Substitutions in a minibinder against DNA-binding protein G5P

The target is DNA-binding protein G5P: MANLIIEIREGDSVRTQSGTSNRTGKPYSIRKQEGWFHSKTEPYPSKVELNLADNQPPYAPGMYQIDFDQSVFVDRYNSLQLGRLQLQRQAPKEVSKAS

The starting design is a minibinder of 78 residues: DKKMIKQLQLYIEILEYLIELAEKNPKAFLKILKKKISGGGDGDGDDAAIKFFKNFYNFLKENLKFIKKIKKKIKKKQ

Here is the predicted structure of the unmutated complex.
């Protein structure tokens, strides 16, 4: 069973959604990176947005899968939630050192 | 609306993947859950983990139904 695939293409945009929190009156800033979701039900990938954590560099171009171990968490009410999606690069091509 | 439909499709497939994992490979799914409920699962036997698994599995199915309804409603407005 294959994990879901998100592709990051060179030149994909990163935008900032910013404002002031109505609750705290403090500014907030959320960076969102474009990615391409390869749906099993569609012949072409779909553009989606990924929220970046503070100080997280944008994902480099490449093929990624979803790291579910890092993307789910247990909240303060002891309920499992799907949080900010974390991607991991698909297993890199291993170059043999024995040559 | 088209952006939202595409984003909803991503979430639908995430939920379907987790549901399929829980159904076809429950040991792998339980490993993920046990890591998240840390400090409680080891040594207690399987009852607590199984109960948490069932509750989360039902939650996944309920959320999938809800998100599919929202997606269908948005498509009709197109």
């Amino acid at each position: 069973m294959a994990n879901l695939i998100i592709e990051i293409r060179e030149g994909d945009s990163v935008r900032t959604q910013s404002g002031t929190s109505n609750r705290t009156g403090k500014p907030y800033s959320i960076r969102k990176q474009e990615g391409w979701f390869h749906s099993k039900t569609e012949p072409y990938p779909s553009k989606v947005e990924l929220n970046l954590a503070d100080n997280q560099p944008p994902y480099a171009p490449g093929m990624y899968q979803i790291d579910f171990d890092q993307s789910v968490f247990v909240d303060r009410y002891n309920s499992l939630q799907l949080g900010r999606l974390q991607l991991q690069r698909q297993a890199p091509k291993e170059v043999s050192k024995a040559s | 609306d088209k952006k939202m439909i595409k984003q909803l499709q991503l979430y639908i497939e995430i939920l379907e993947y987790l549901i399929e994992l829980a159904e076809k490979n429950p040991k792998a799914f339980l490993k993920i859950l046990k890591k998240k409920i840390s400090g409680g699962g080891d040594g207690d036997g399987d009852d607590a983990a199984i109960k948490f698994f069932k509750n989360f599995y039902n939650f996944l199915k309920e959320n999938l139904k809800f998100i599919k309804k929202i997606k269908k409603k948005i498509k009709k407005k197109q």

All structures and outcomes here come from computation, and none from measurement. The site is a largely hydrophobic surface that includes target Phe37, Val48, Phe68, Leu80 and Leu82, bordered by polar side chains and exposed backbone. Binder helix 1 lays Leu10, Ile14, Tyr17 and Leu18 across it, helix 2 meets target Asp69, Val72 and Leu80, and helix 3 also reaches target Leu80. Every substitution is in the binder, and each mutant is built on and compared with the running best, initially the starting design.

The interface after Gln7Asn/Lys36Leu is predicted to be far less stable. Binder Gln7 had hydrogen-bonded to the backbone of target Glu49, and binder Lys36 to that of target Asp69 and Val72. A leucine side chain cannot make such bonds, but the mutant has no reliable placement on the target, and neither substitution can be singled out.

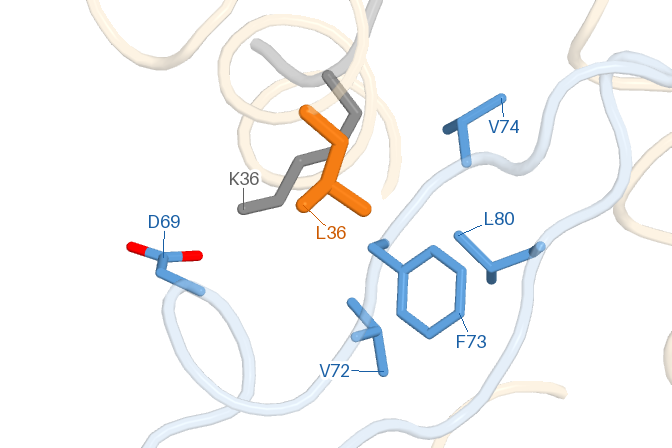
Lys36Leu is shown near target Asp69 and Val72, with the old side chain gray, the new one orange and target residues blue. Here and below, any dashes link polar atoms that lie close in one sampled model; the text counts only contacts that most of the models share.

When Glu20Ile/Lys36Met is modeled, the complex is destabilized. Binder Glu20 had rested against target Met1, and methionine cannot replace the hydrogen bonds of binder Lys36. Losing two charged side chains at the rim may be costly, although the model is too uncertain to show new contacts.

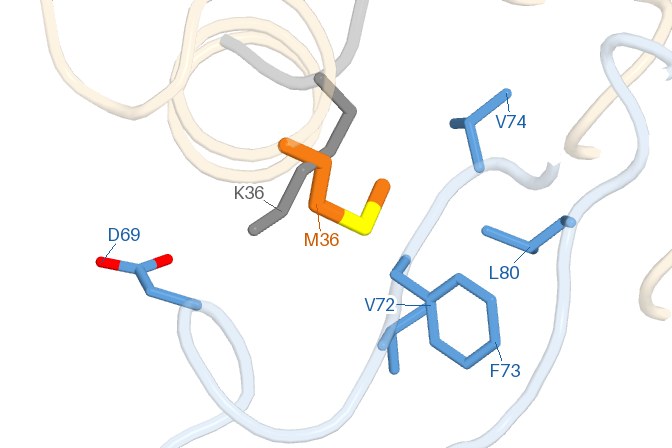
Lys36Met is shown with target Asp69, Val72, Phe73 and Val74.

As for Glu13His/Ile14Val/Leu18Ala/Phe52Tyr, the binder is predicted to bind worse. Binder Glu13 had hydrogen-bonded to target Ser39 and Lys40, binder Ile14 and Leu18 had both covered target Phe68, and binder Phe52 had only grazed the site. Smaller side chains at 14 and 18 may underfill the hydrophobic center, but no dependable binding mode emerges to confirm this.

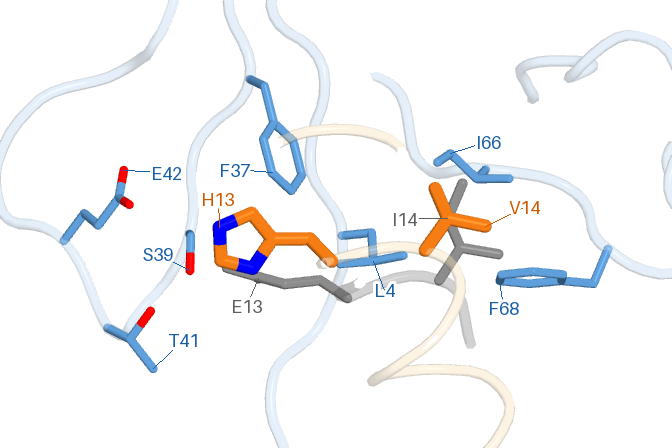
Ile14Val and Glu13His are shown with target Phe37, Ser39, Ile66 and Phe68.

The predicted grip of the Phe59Ser mutant tightens, and it becomes the running best. The helix 3 phenylalanine had only brushed target Leu80 and Gln81, and serine makes similarly light contact with target Ser79 and Leu80. Binder Ile14 loses its contact with target Phe68. A small polar residue may fit better beside this strand, though the contacts do not explain the gain.

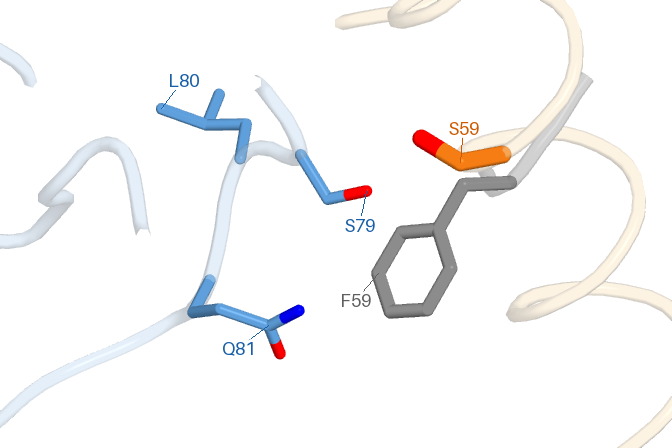
Phe59Ser is shown beside target Ser79, Leu80 and Gln81.

The modeled interface after Ile14Phe/Leu33Met is less stable. Binder Phe14 adds target Ile66 and Phe68 to the isoleucine's contacts with target Leu82 and Leu85, while binder Met33 meets target Leu80 as leucine did. Wider contact need not mean a better fit: the ring may crowd the site, or the flexible methionine may pack less well.

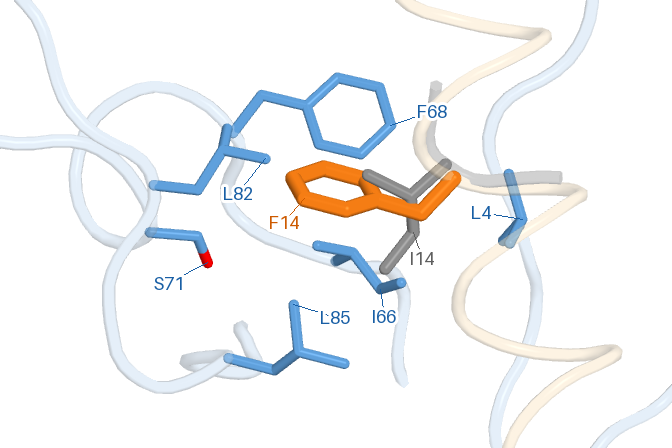
Ile14Phe is shown among target Ile66, Phe68, Leu82 and Leu85.

When Leu15Trp/Ile32Leu is modeled, the complex is stabilized, and both substitutions are carried forward. Binder Leu15 had no steady contact, whereas tryptophan spans target Leu80, Gln81 and Leu82. Binder Leu32 settles against target Asp69 and Val72, which isoleucine only skimmed. Binder Ile14 also gains target Leu4 and Phe68, while helix 3 loses packing on target Asn78 and Leu80. Better burial of the hydrophobic surface is a likely reason, to which either substitution may contribute.

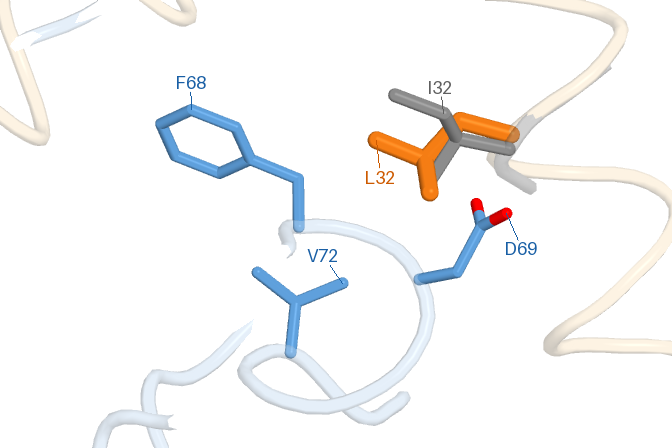
Ile32Leu is shown with target Phe68, Asp69 and Val72.

With Leu18Arg, the binder ends up with far worse predicted binding. Leucine had lain against target Phe68, and the arginine mutant cannot be placed with confidence. This lone substitution suggests that a long, charged side chain is poorly tolerated in so nonpolar a setting, where it would shed water without finding a partner.

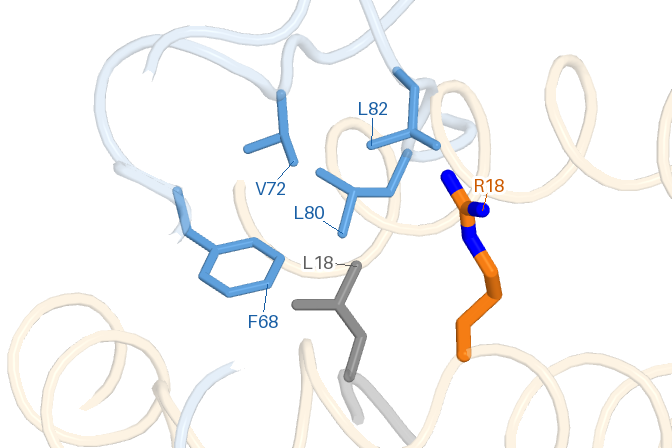
Leu18Arg is laid onto the earlier design's pose, near target Phe68, Val72, Leu80 and Leu82.

The computed grip of the Gln9Tyr/Leu21Val mutant loosens greatly. Binder Gln9 had lightly touched target Phe37, Ser39 and Thr41, and binder Leu21 had leaned on target Met1. Neither replacement holds a steady contact, and binder Glu13 loses its bond to the backbone of target Lys40. Helix 1 may be seated less well, despite some contacts gained elsewhere.

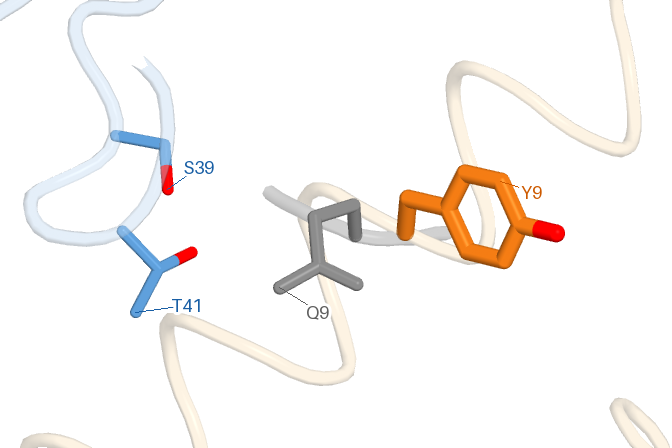
Gln9Tyr is shown near target Ser39 and Thr41.

After Leu18Ile/Leu21Trp, the interface is expected to be less stable. The new residues keep the old partners, target Phe68 and Met1 respectively. Binder Leu32 loses target Val72, but other contacts appear, including a hydrogen bond from binder Tyr17 to target Asn3. These changes offer no clear explanation.

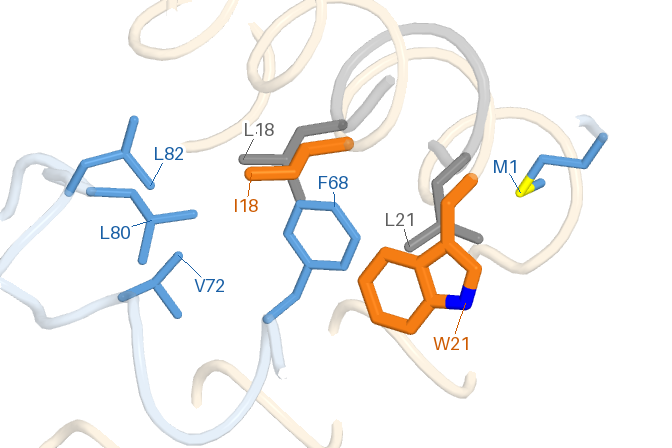
Leu18Ile and Leu21Trp are shown with target Met1, Phe68 and Val72.

When Leu10Ile/Ile14His is modeled, the complex is strongly destabilized. Binder Leu10 had nestled among target Ile6, Phe37 and Val48, and binder Ile14 among target Leu4, Phe68, Leu82 and Leu85. The new contacts cannot be assigned reliably. Burying a polar histidine is probably unfavorable, and the altered branching at position 10 may add to the cost.

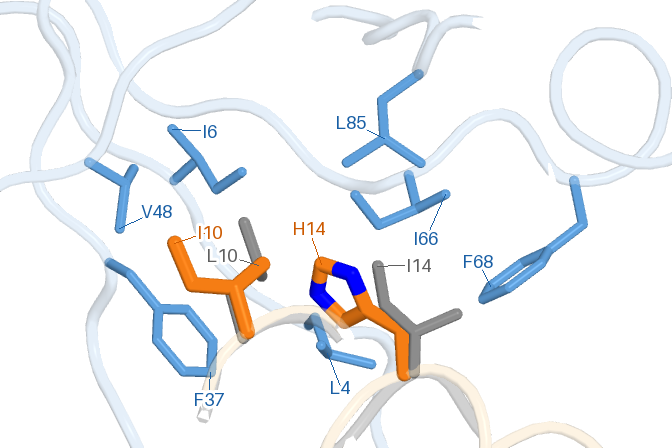
Ile14His and Leu10Ile are laid onto the earlier design's pose, with target Ile6, Phe37, Val48 and Phe68.

As for Lys36Ala/Ala48Arg, the binder is predicted to bind better, and this mutant becomes the running best. Binder Ala36 gives up the lysine's backbone bonds and sits against target Phe73. Binder Arg48, where alanine had no steady contact, hydrogen-bonds to target Asn78 and the backbone of target Asp75. Binder Ile14, Leu32 and Ile37 gain packing on target Ile66, Phe68 and Val74, respectively. Arginine's reach may supply a polar anchor while alanine lets helix 2 settle, but their effects are not separated.

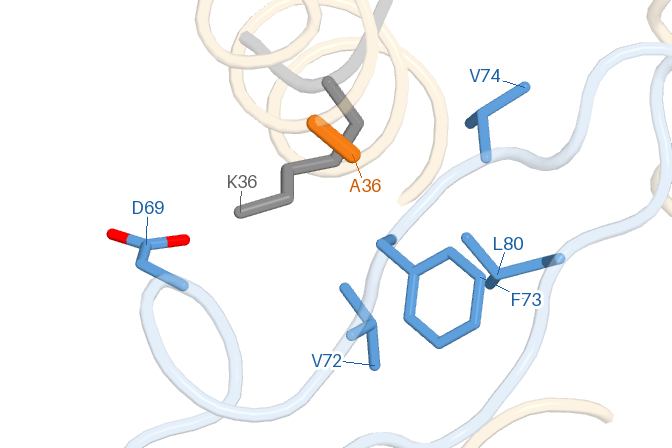
Lys36Ala is shown with target Asp69, Val72, Phe73 and Val74.

The modeled grip of the Phe56Leu mutant loosens. In the running best, the helix 3 ring covers target Val74, Asn78 and Ser79, whereas leucine meets target Val74 and Leu80. Binder Tyr11, Ile14 and Leu32 also lose packing, which suggests that the broad aromatic side chain helps position the other helices.

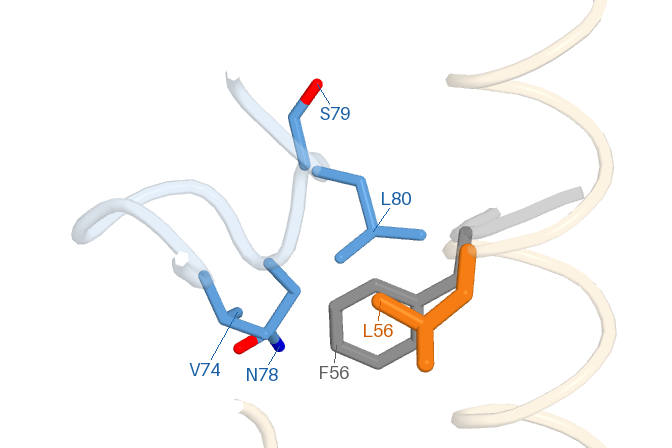
Phe56Leu is shown with target Val74, Asn78, Ser79 and Leu80.

The interface after Lys6Leu/Glu13Ile is computed to be much less stable. Binder position 6 moves from target Ser46 to target Lys47, Val48 and Glu49. Binder Ile13 touches target Leu4 and Phe37 but lacks the glutamate's hydrogen bond to target Ser39. Binder Lys3 loses its salt bridge with target Glu49, and binder Gln7 finds new partners, so helix 1 appears to shift as these polar residues are removed.

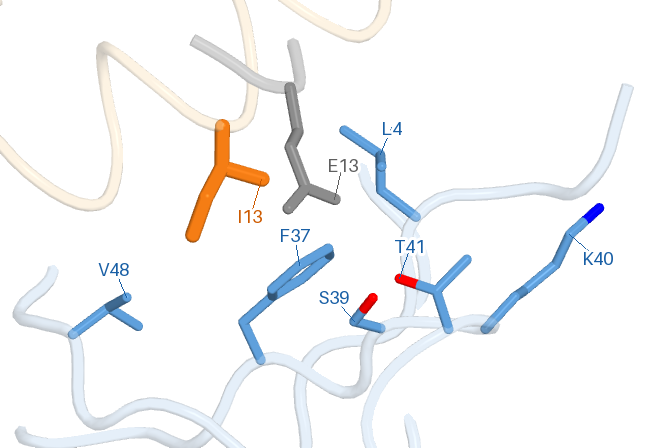
Glu13Ile is shown with target Leu4, Phe37, Ser39 and Lys40.

When Asp1Ser/Lys3Leu/Lys6Asn/Gln7Asn is modeled, the complex is stabilized, and all four substitutions are kept. Binder Lys3 had paired with target Glu49 but lay near the like charge of target Arg15; leucine instead lies along target Lys47, Val48 and Glu49. Binder Asn6 retains contact with target Ser46 and adds a bond to the backbone of target Lys47. Binder Asn7 preserves the glutamine's contacts, and position 1 stays out of steady contact. Relieved repulsion and the added bond may explain the gain. Gln7Asn, earlier part of a far worse pair, is evidently tolerated in this setting.

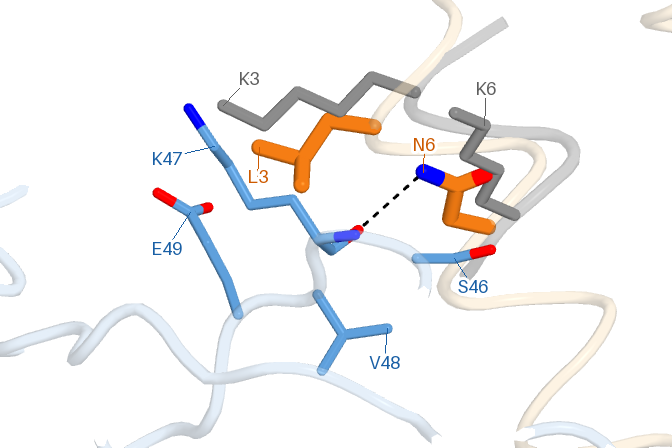
Lys3Leu and Lys6Asn are shown along target Ser46, Lys47, Val48 and Glu49.

With Leu10Pro/Leu32Ile, the binder ends up binding worse in the prediction. Binder Pro10 keeps target Phe37 but loses target Ile6 and Val48, and binder Ile32 keeps only target Phe68. Binder Asn6 also loses its hold on the target strand. Proline lacks the backbone hydrogen needed within a helix and may distort helix 1, while the return to isoleucine at 32 may cost packing.

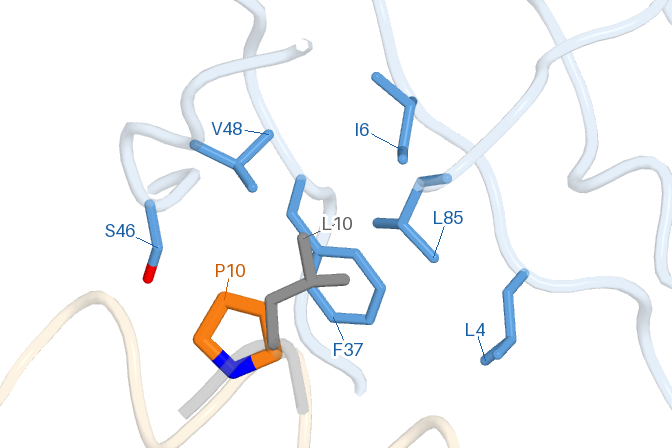
Leu10Pro is shown with target Ile6, Phe37 and Val48.

The predicted grip of the Tyr11Asn/Ser59Ala mutant weakens. Binder Tyr11 had covered target Leu82 and Leu85, and asparagine scarcely reaches the former. Binder Ser59 by now contacts target Ser79 and hydrogen-bonds to the backbone of target Leu80; alanine does neither. Binder Arg48 also loses its bond to target Asp75. The missing ring, the missing serine hydroxyl or both could be responsible.

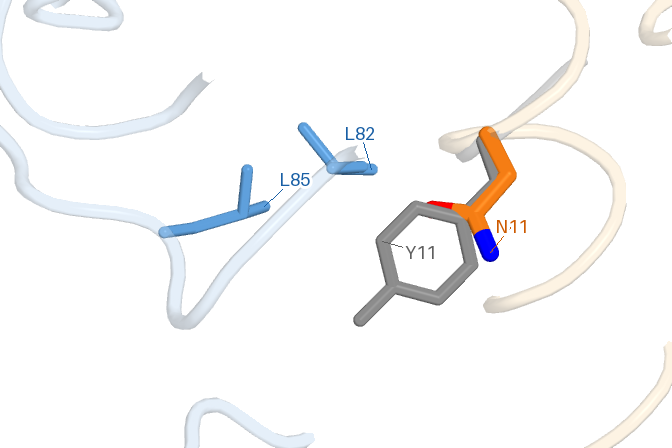
Tyr11Asn is shown beside target Leu82 and Leu85.

The modeled interface after Asp46Leu/Asn55Ser is about as stable as before, so the running best is unchanged. Binder position 46 has no steady contact in either form. Binder Ser55 bonds to the backbone of target Asn78, which asparagine only grazed, while binder Tyr17 loses target Ala2 and Asn3. The gains and losses may cancel.

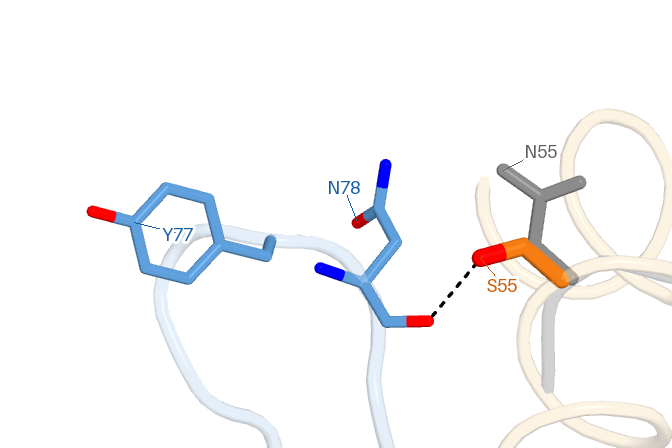
Asn55Ser is shown beside target Tyr77 and Asn78.

The overall best design carries Asp1Ser/Lys3Leu/Lys6Asn/Gln7Asn/Leu15Trp/Ile32Leu/Lys36Ala/Ala48Arg/Phe59Ser. It is predicted to bind far better than the starting design, with a confidently modeled interface.

Its sequence is: SKLMINNLQLYIEIWEYLIELAEKNPKAFLKLLKKAISGGGDGDGDDRAIKFFKNFYNSLKENLKFIKKIKKKIKKKQ

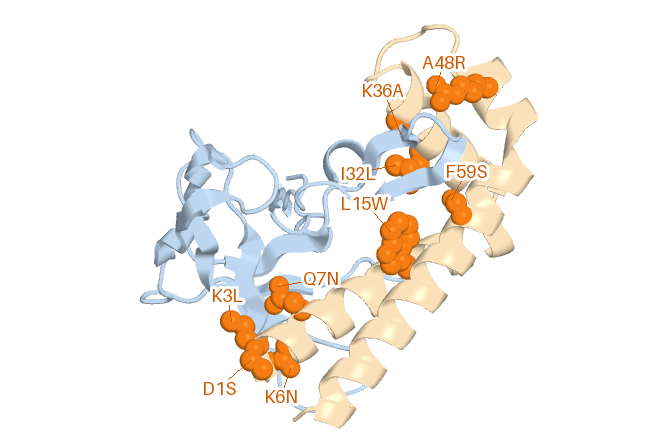
The final complex is shown with the target pale blue, the binder pale orange and the side chains that differ from the start as orange spheres.

The predictions favor a hydrophobic face on binder helix 1: Leu10 against target Ile6, Phe37 and Val48, Ile14 and Leu18 around target Phe68, and aromatic Tyr11 and Trp15 over target Leu82 and its neighbors. Binder Tyr17 and Leu21 extend this face to target Met1. On the other helices, the favored design has leucine at 32, alanine at 36 and phenylalanine at 56. Most of these preferences are inferred from combined substitutions; only positions 18, 56 and 59 are tested alone.

Around that center, the predictions favor polar side chains that bond to exposed target backbone: binder Asn6 and Asn7, beside nonpolar Leu3, at target Lys47 and Glu49, binder Arg48 at target Asp75, and a small serine at binder position 59 by target Leu80. They also favor keeping the bond from binder Glu13 to target Ser39. They disfavor charged or polar residues in the hydrophobic center, proline within helix 1 and smaller replacements for the aromatics at 11 and 56, and every mutant that replaces binder Ile14 or Leu18 fares worse.